Mutating a nanobody against a Bacillota nucleotidyltransferase domain protein

The surface this nanobody covers is a mostly helical patch, where methionine, phenylalanine, leucine, cysteine and tyrosine side chains lie beside a few charged residues. It belongs to a polymerase beta nucleotidyltransferase domain-containing protein from Bacillota.

The target sequence, which may be one domain of that protein: MPVKKYTIEEIKAIVEPIARKYGVARVYLFGSYARGDVIENSDVDFRVDKGSLKGMFALCGLYTELEEALEMKVDVFTTGSLEDDFLQKIKNEEILLYAE

The starting nanobody, 126 residues long: QVQLVESGGGLVQAGGSLRLSCAASGLTDSILAVAWFRRAPGKEREFVAAISWIFDLTYYADSVKGRFTISRDHAKNTVSLQMNSLRPEDTAVYYCAAALKGQRLYGPEPGSFPYWGQGTRVTVSA

This is the structural model for those sequences.
């Protein structure tokens, strides 16, 4: 039951082609992988600024491809879905992974 | 395996309302999205509405927008379809369908959803 642990550069390399494929404007890493306090079963948490990506099915596709490529549980949040207080909290720790 | 059981169908007069329910059991933690489809006699199954399990985003066929609402009860692993302002054209067998994580969910086609319930009949009389 090994837990797959990535460096930030490894995550960036995996995310870049997928984010480009789905037409997102920006992808940020936050949570334990951004802070560096990853534990067993930690999710990989992403905040996404939508560019041309639209609709439920495109978001489900993005989610599925990220989970497949990382072989880990991921969480994907669009920026517009986040409460202002939570967004401010993650902006203190987040790392930009991709910008188009 | 996930199993899906629909309920709530019946006979209703035009202009009336019904609420359908879809209970999911089995591999419910693996569900990516749940959709409702319907099949009128002599026709192909057509998409009605979908809800993502992880985003709580919804998607509706144009023919039901503003009349039908899909929702999810997180605690009970159920999906509901509230059908208002029903018309005779809404008469069909309604099916609940699911796609799981790890599957490429391409769109609102039946082929995107490998798991299906048995269906519940809705009849809307003029």
């Amino acid at each position: 039951m090994p837990v797959k642990k990535y460096t930030i550069e490894e995550i960036k390399a995996i995310v870049e082609p997928i984010a480009r494929k789905y037409g997102v404007a920006r992808v940020y890493l936050f949570g334990s992988y951004a802070r560096g306090d990853v534990i067993e079963n930690s999710d990989v948490d992403f905040r996404v600024d939508k560019g041309s990506l639209k609709g439920m099915f495109a978001l489900c596709g993005l989610y599925t491809e990220l989970e497949e490529a990382l072989e880990m549980k991921v969480d994907v949040f669009t920026t517009g879905s986040l409460e202002d207080d939570f967004l401010q909290k993650i902006k203190n720790e987040e790392i930009l992974l991709y910008a188009e | 395996q996930v199993q899906l059981v629909e309920s709530g169908g019946g006979l209703v007069q035009a202009g009336g309302s019904l609420r359908l329910s879809c209970a999911a059991s089995g591999l419910t933690d693996s569900i990516l999205a749940v959709a409702w489809f319907r099949r009128a006699p002599g026709k192909e199954r057509e998409f009605v509405a979908a809800i993502s399990w992880i985003f709580d985003l919804t998607y509706y066929a144009d023919s039901v927008k503003g009349r039908f609402t899909i929702s999810r009860d997180h605690a009970k692993n159920t999906v509901s379809l509230q059908m208002n302002s029903l018309r005779p054209e809404d008469t069909a067998v309604y099916y609940c369908a699911a796609a799981l994580k790890g599957q490429r969910l391409y769109g609102p086609e039946p082929g995107s959803f490998p798991y299906w319930g048995q269906g519940t009949r809705v009849t809307v009389s003029a």

All structures and changes in binding described here are computed, and none has been checked by measurement. Numbering runs sequentially along each chain and follows no antibody scheme. Every mutation is in the binder, and each variant is made from and compared with the parent sequence, meaning the best design so far. The nanobody's three binding loops are called CDR1, CDR2 and CDR3.

At the start, binder S52 in CDR2 rests against target M56, and G107 in CDR3 grazes target F57. Binder R104 lies along target T64 and E65, forming a salt bridge with E68 near the like-charged K21. Does S52I/R104K/G107N make this a weaker binder?

Result: Yes, it is predicted to be far weaker. The variant cannot be placed reliably on the target, so there are no new contacts to read, and the loss cannot be assigned to any one mutation.

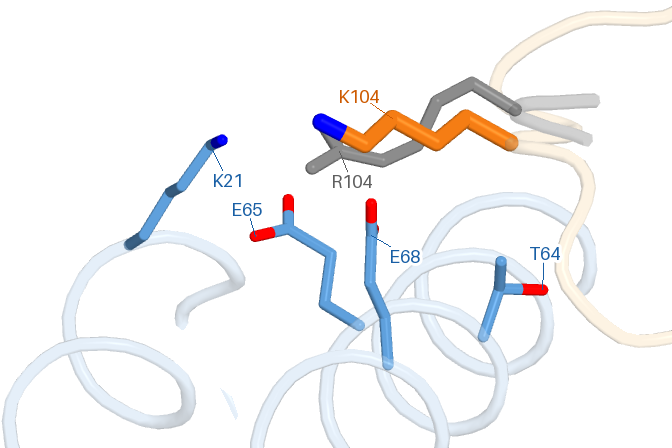
R104K is shown with the old side chain in gray, the new one in orange and target K21, T64, E65 and E68 in blue. Only one of the repeated predictions is pictured each time, with dashes for its possible hydrogen bonds; the discussion ignores those that don't recur across predictions.

Binder A50 and S52 both lean on target M56, while R104 pairs with target E68. Is A50M/S52M/R104N an upgrade?

Result: No, it is a large predicted downgrade, with no dependable model of the complex. Two long methionines may crowd target M56, and asparagine cannot form a salt bridge, but these effects are not separated here.

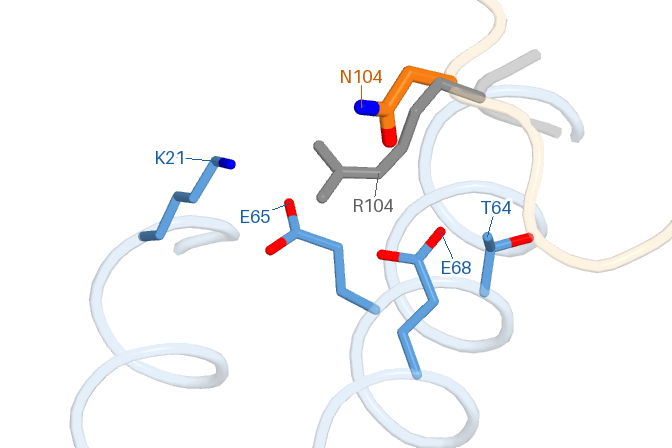
R104N, with the variant laid onto the parent's pose, appears beside target K21, T64, E65 and E68.

In CDR1, binder L32 sits against target C60 and Y63, and in CDR3, F113 just reaches target F57. With L32I/F113I, would the complex be more or less stable?

Result: Much less stable, by prediction, and no clear binding arrangement emerges. Both positions stay hydrophobic, which suggests that side-chain shape matters at one or both.

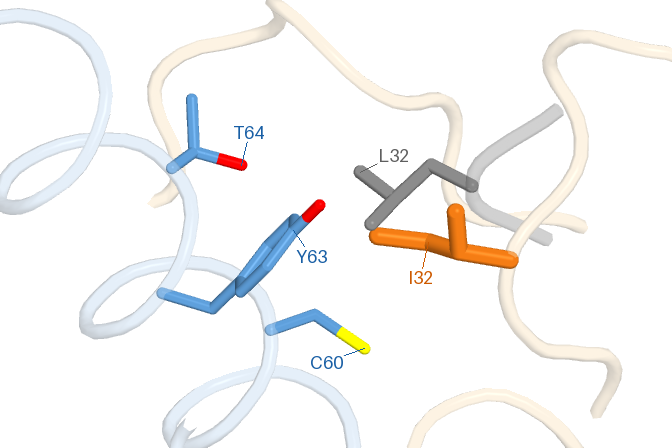
L32I is shown with target C60, Y63 and T64.

Binder A50 contacts target M56, its neighbor I51 only brushes that residue, and K101 lightly touches target Y63. Does A50M/I51Y/K101L leave binding unchanged?

Result: No, predicted binding drops sharply, and the nanobody's position becomes uncertain. A50M has now appeared in two poor variants, hinting at limited room beside target M56, although it has company both times.

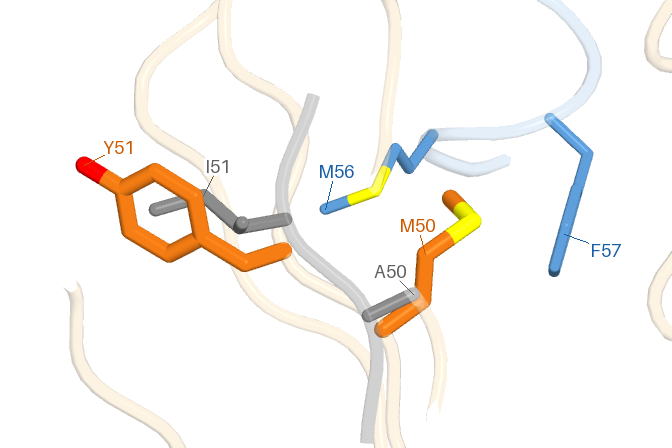
A50M and I51Y are shown with target M56 and F57.

Binder V34, W53 and A99, one in each CDR, have no lasting contact with the target. Might V34M/W53F/A99V weaken binding?

Result: No, predicted binding is in fact stronger, and this variant becomes the parent sequence. None of the new side chains holds a steady target contact either, so their contacts do not explain the gain. They may help support the loops from within the nanobody.

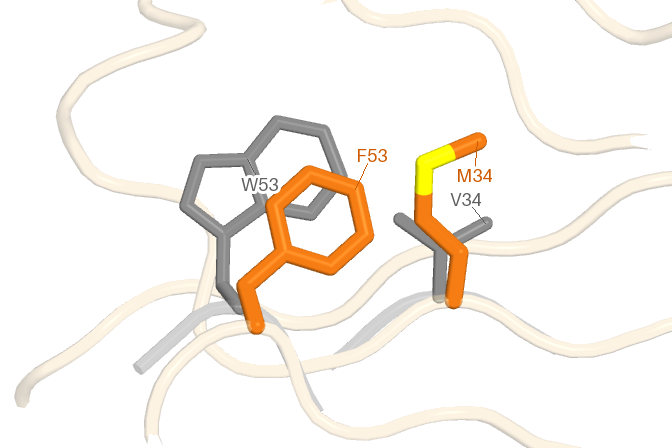
V34M and W53F are shown, with no target residue close enough to draw.

In the new parent sequence, binder L57 lies against target M56 and L59, and K101 against target Y63. Is L57V/K101P an upgrade?

Result: No, a predicted downgrade. V57 keeps target M56 but loses L59, and P101 has no steady partner. Binder Y59 gains contact with target M56, and R104 with target T64, but these apparently fail to make up for the reach of the longer side chains.

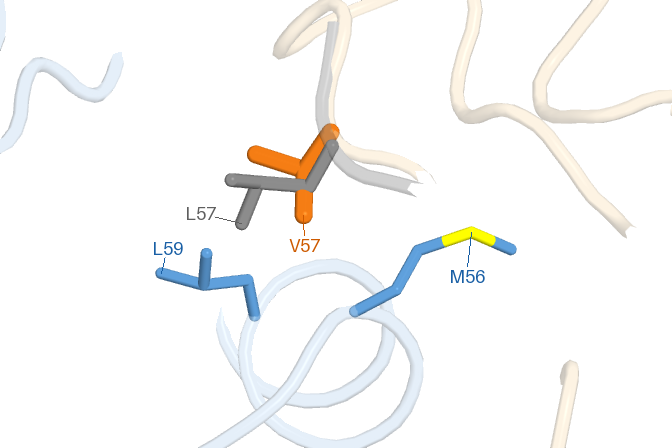
L57V is shown with target M56 and L59.

Binder S52 and L57 share target M56, and L57 also meets target L59. If S52A/L57H went in, would the complex be more or less stable?

Result: Less stable, as modelled. Both new residues keep those contacts, and H57 adds a hydrogen bond to target K50, but binder F55 loses target Y63. The new bond may be worth less than the aromatic packing given up.

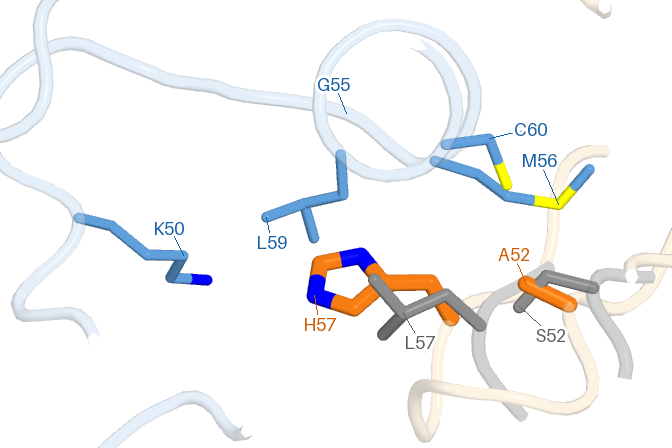
L57H and S52A are shown with target K50, M56, L59 and C60.

Binder A50 adjoins target M56, R104 pairs with target E68, and G107 skims target F57. Does A50V/R104N/G107E leave binding unchanged?

Result: No, computed binding falls steeply, leaving no trustworthy picture of the complex. Extra bulk near target M56, a charge beside target F57 and the loss of the arginine are all plausible causes.

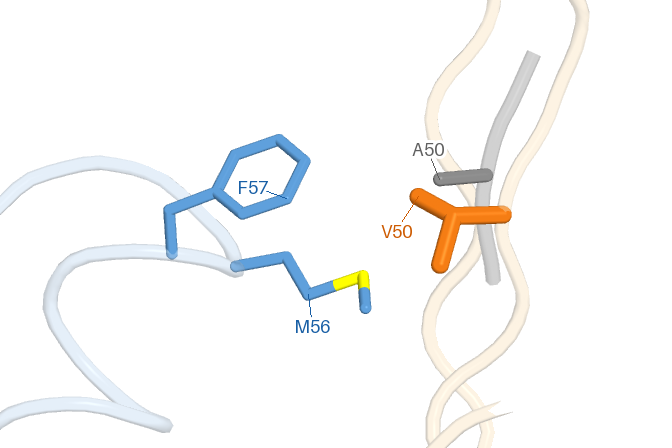
A50V is shown with target M56 and F57.

Binder F55 in CDR2 nestles among target L59, C60, Y63 and V76, while R104 holds its salt bridge to target E68. Would F55Y/R104N make the nanobody a weaker binder?

Result: Yes, far weaker in the prediction, with no convincing placement on the target. A tyrosine hydroxyl may be unwelcome in such nonpolar surroundings, though R104N could also be responsible.

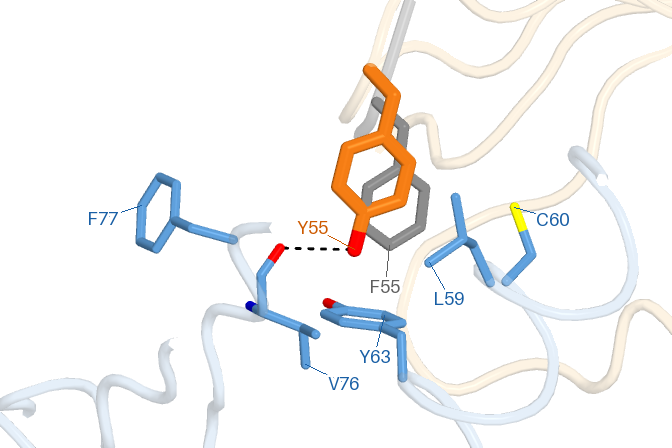
F55Y is shown with target L59, C60, Y63, V76 and F77.

The small, polar S52 of the binder sits directly against target M56. Is S52R, on its own, an upgrade?

Result: No, it is a severe predicted downgrade, and the bound arrangement is left unresolved. A long, charged arginine probably cannot fit where serine meets this hydrophobic surface.

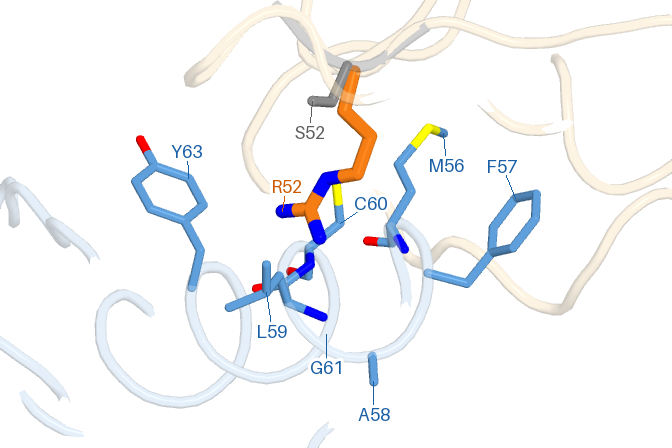
S52R, laid onto the parent's pose, is shown with target residues including M56, F57, L59, C60 and Y63.

Binder G102 in CDR3 makes only glancing contact with target E67 and E68. Would G102A make the complex more or less stable?

Result: Less stable, according to the prediction. A102 has no steady target contact, although binder R104 gains a salt bridge to target E65. The contacts do not account for the loss; the loop may need a backbone shape that glycine adopts more easily.

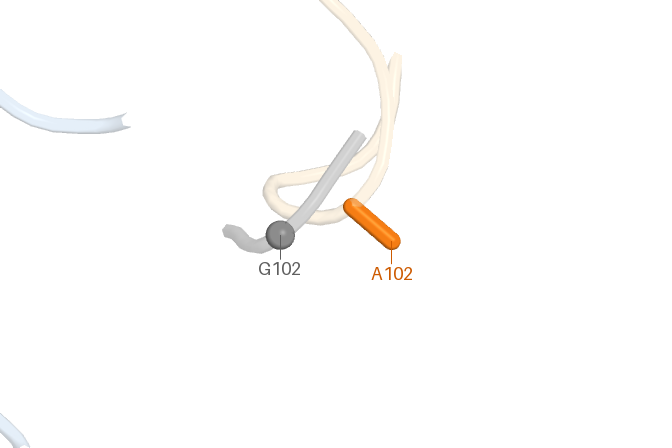
G102A is shown, with no target residue near enough to draw.

Binder Y106, also in CDR3, has no consistent contact with the target despite its size. Does Y106P leave binding unchanged?

Result: No, predicted binding goes up, and Y106P joins the parent sequence. P106 settles against target F57, C60 and G61. Around it, binder F47 in the framework and A50 gain target F57, and binder L105 moves from target F57 to E65. Binder K101 loses target Y63, and R104 loses its salt bridge to target E68. Proline's compact ring probably fits closely where the target's glycine leaves room, and may stiffen the loop as well.

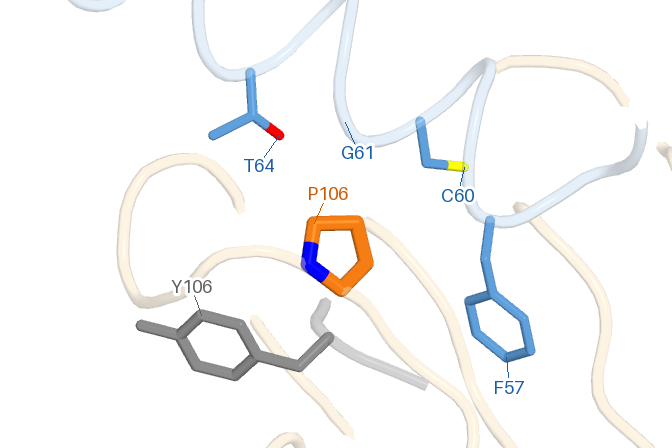
Y106P is shown with target F57, C60, G61 and T64.

Binder L105 now rests against target E65. Does L105G make for a weaker binder?

Result: Yes, it is expected to be weaker. G105 has no steady contact, and neighboring P106 loses target G61. Having a side chain at position 105 may help hold the proline in place, whereas glycine could loosen the loop.

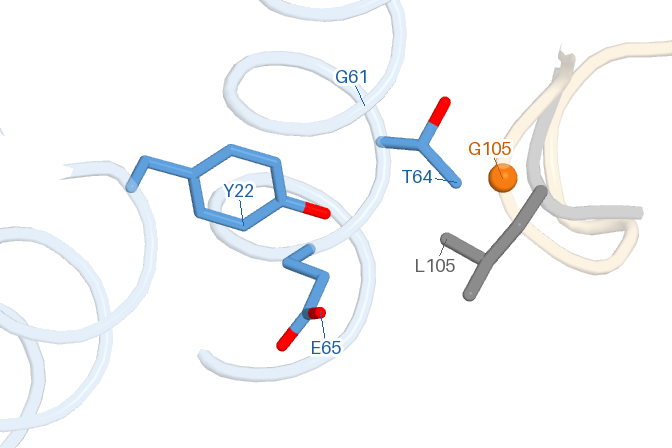
L105G is shown with target Y22, G61, T64 and E65.

Binder S52 still contacts target M56. Is S52G, which removes its side chain, an upgrade?

Result: No, a large computed downgrade, with no well-defined complex. Crowding cannot explain this one. Serine may supply needed packing or keep CDR2 in shape, so the position seems sensitive to losing atoms as well as gaining them.

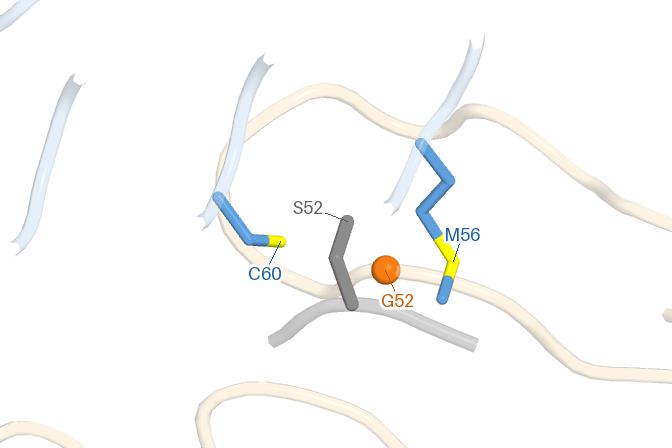
S52G is shown with target M56 and C60.

In the current parent sequence, binder F113 lies against target F57. With F113L, would the complex be more or less stable?

Result: Far less stable, by prediction, and the nanobody finds no reliable seat. Leucine may lack the reach or flat face of the aromatic ring, a reading that also fits the earlier variant containing F113I.

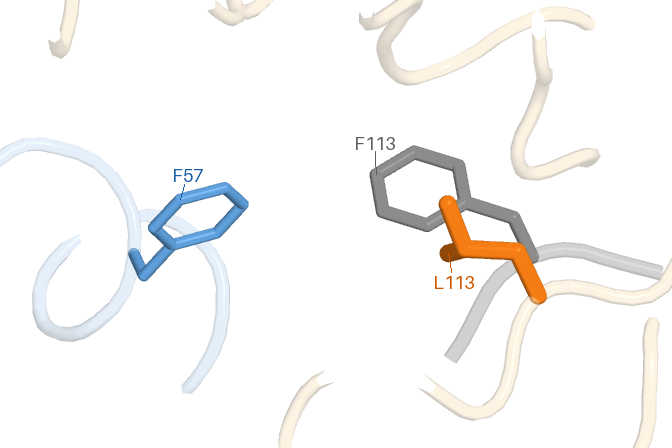
F113L, laid onto the parent's pose, is shown with target F57.

Binder P106 covers target F57, C60 and G61. Does P106M leave binding unchanged?

Result: No, modelled binding goes down. M106 makes no lasting contact, and binder A50 and F113 lose target F57. Binder L105 returns from target E65 to F57, while R104 regains its salt bridge to target E68, again near the like-charged K21. Since neither methionine nor tyrosine engages the target from here, proline's shape probably matters more than hydrophobicity alone.

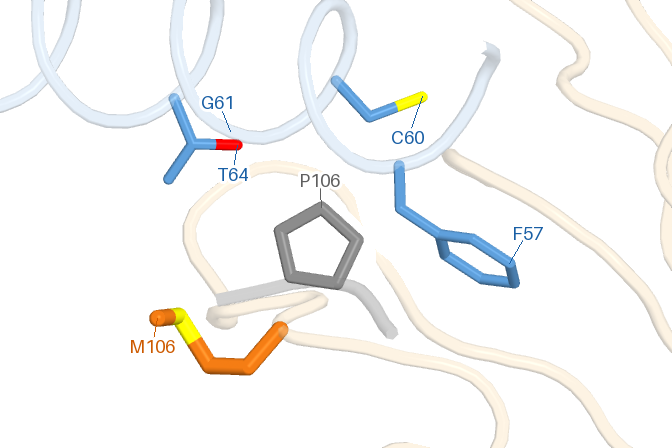
P106M is shown with target F57, C60, G61 and T64.

Asparagine is polar like serine but somewhat larger. At binder S52, next to target M56, would S52N weaken binding?

Result: Yes, predicted binding is much weaker, and no credible docked arrangement appears. Polarity alone seems insufficient. With arginine, glycine and asparagine each failing as single mutations, the site appears to need something very close to serine's size and geometry.

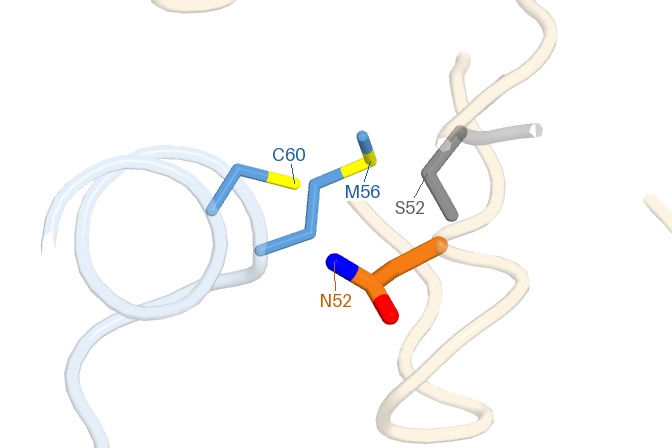
S52N is shown with target M56 and C60.

Binder L32 contacts target C60 and Y63, I54 also meets target Y63, and T58 grazes target M56. Is L32F/I54V/T58D an upgrade?

Result: No, it is a major predicted downgrade. All three new residues keep the old partners, but binder A50 loses target M56 and P106 loses target G61. The interface may sit less snugly, though the contacts only partly explain so large a drop and single out no mutation.

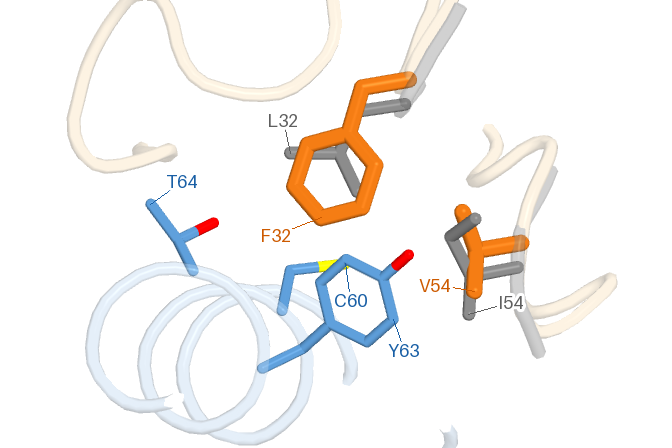
L32F and I54V are shown with target C60, Y63 and T64.

Binder A33 in CDR1 has no steady target contact, and L105 leans on target E65. If A33D/L105H went in, would the complex be more or less stable?

Result: More stable, as predicted, and both mutations are carried forward. D33 now touches target M56, H105 only brushes target Y22 and E65, and binder P106 gains target T64. The added packing may explain the gain, with histidine perhaps supporting the loop as glycine could not. Neither mutation is tested alone, so neither can take the credit.

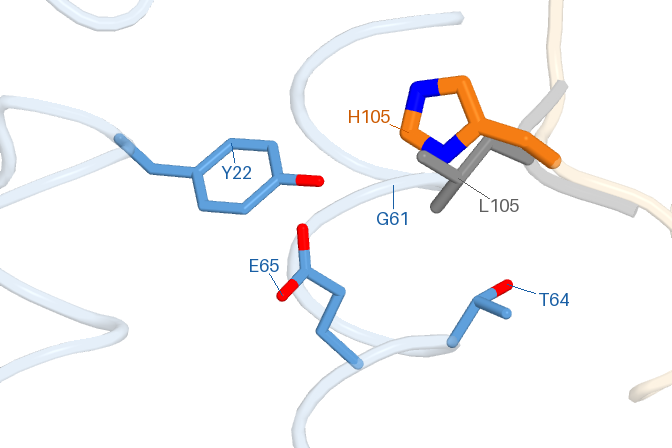
L105H is shown with target Y22, G61, T64 and E65.

That variant is the best design overall. It carries A33D/V34M/W53F/A99V/L105H/Y106P and is predicted to bind far better than the starting nanobody, with moderate confidence in the modelled interface.

The final sequence: QVQLVESGGGLVQAGGSLRLSCAASGLTDSILDMAWFRRAPGKEREFVAAISFIFDLTYYADSVKGRFTISRDHAKNTVSLQMNSLRPEDTAVYYCAAVLKGQRHPGPEPGSFPYWGQGTRVTVSA

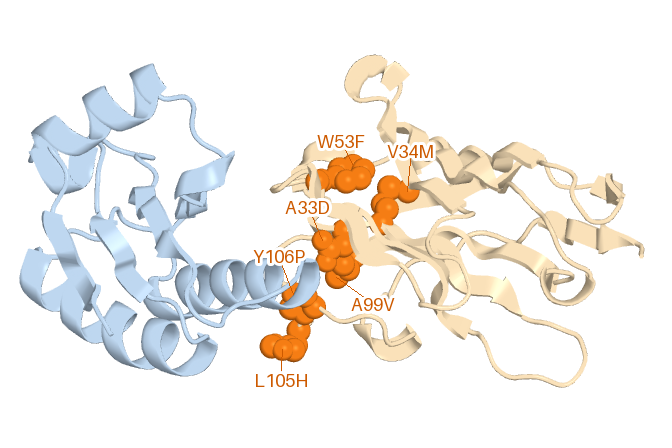
The whole final complex is shown with the target in pale blue, the binder in pale orange and the side chains that differ from the start as orange spheres.

What does this target want from a binder? The predictions favor close, largely nonpolar packing around target M56, F57, C60 and Y63. Binder D33, A50, S52, L57 and Y59 surround target M56, while binder F47, A50, Y59 and P108 meet target F57. Binder L32, I54 and K101 lie against target Y63, and binder F55 spans target L59, C60, Y63 and V76. Binder P106 ends up against target C60, G61 and T64.

The clearest predicted preferences come from single mutations in the binder: serine at 52, glycine at 102, proline at 106, phenylalanine at 113 and a side chain at 105. Combined variants suggest, less firmly, keeping alanine at 50, phenylalanine at 55 and leucine at 32 and 57. V34M/W53F/A99V and A33D/L105H are each favored as a set, the former without any steady target contact of its own.

The predictions argue against resizing binder residue 52, crowding target M56 from position 50, or giving up close packing for a polar contact. Variants that gain a hydrogen bond or salt bridge fare worse here, while the one that seats a proline against the target helix is predicted to bind better despite losing a salt bridge.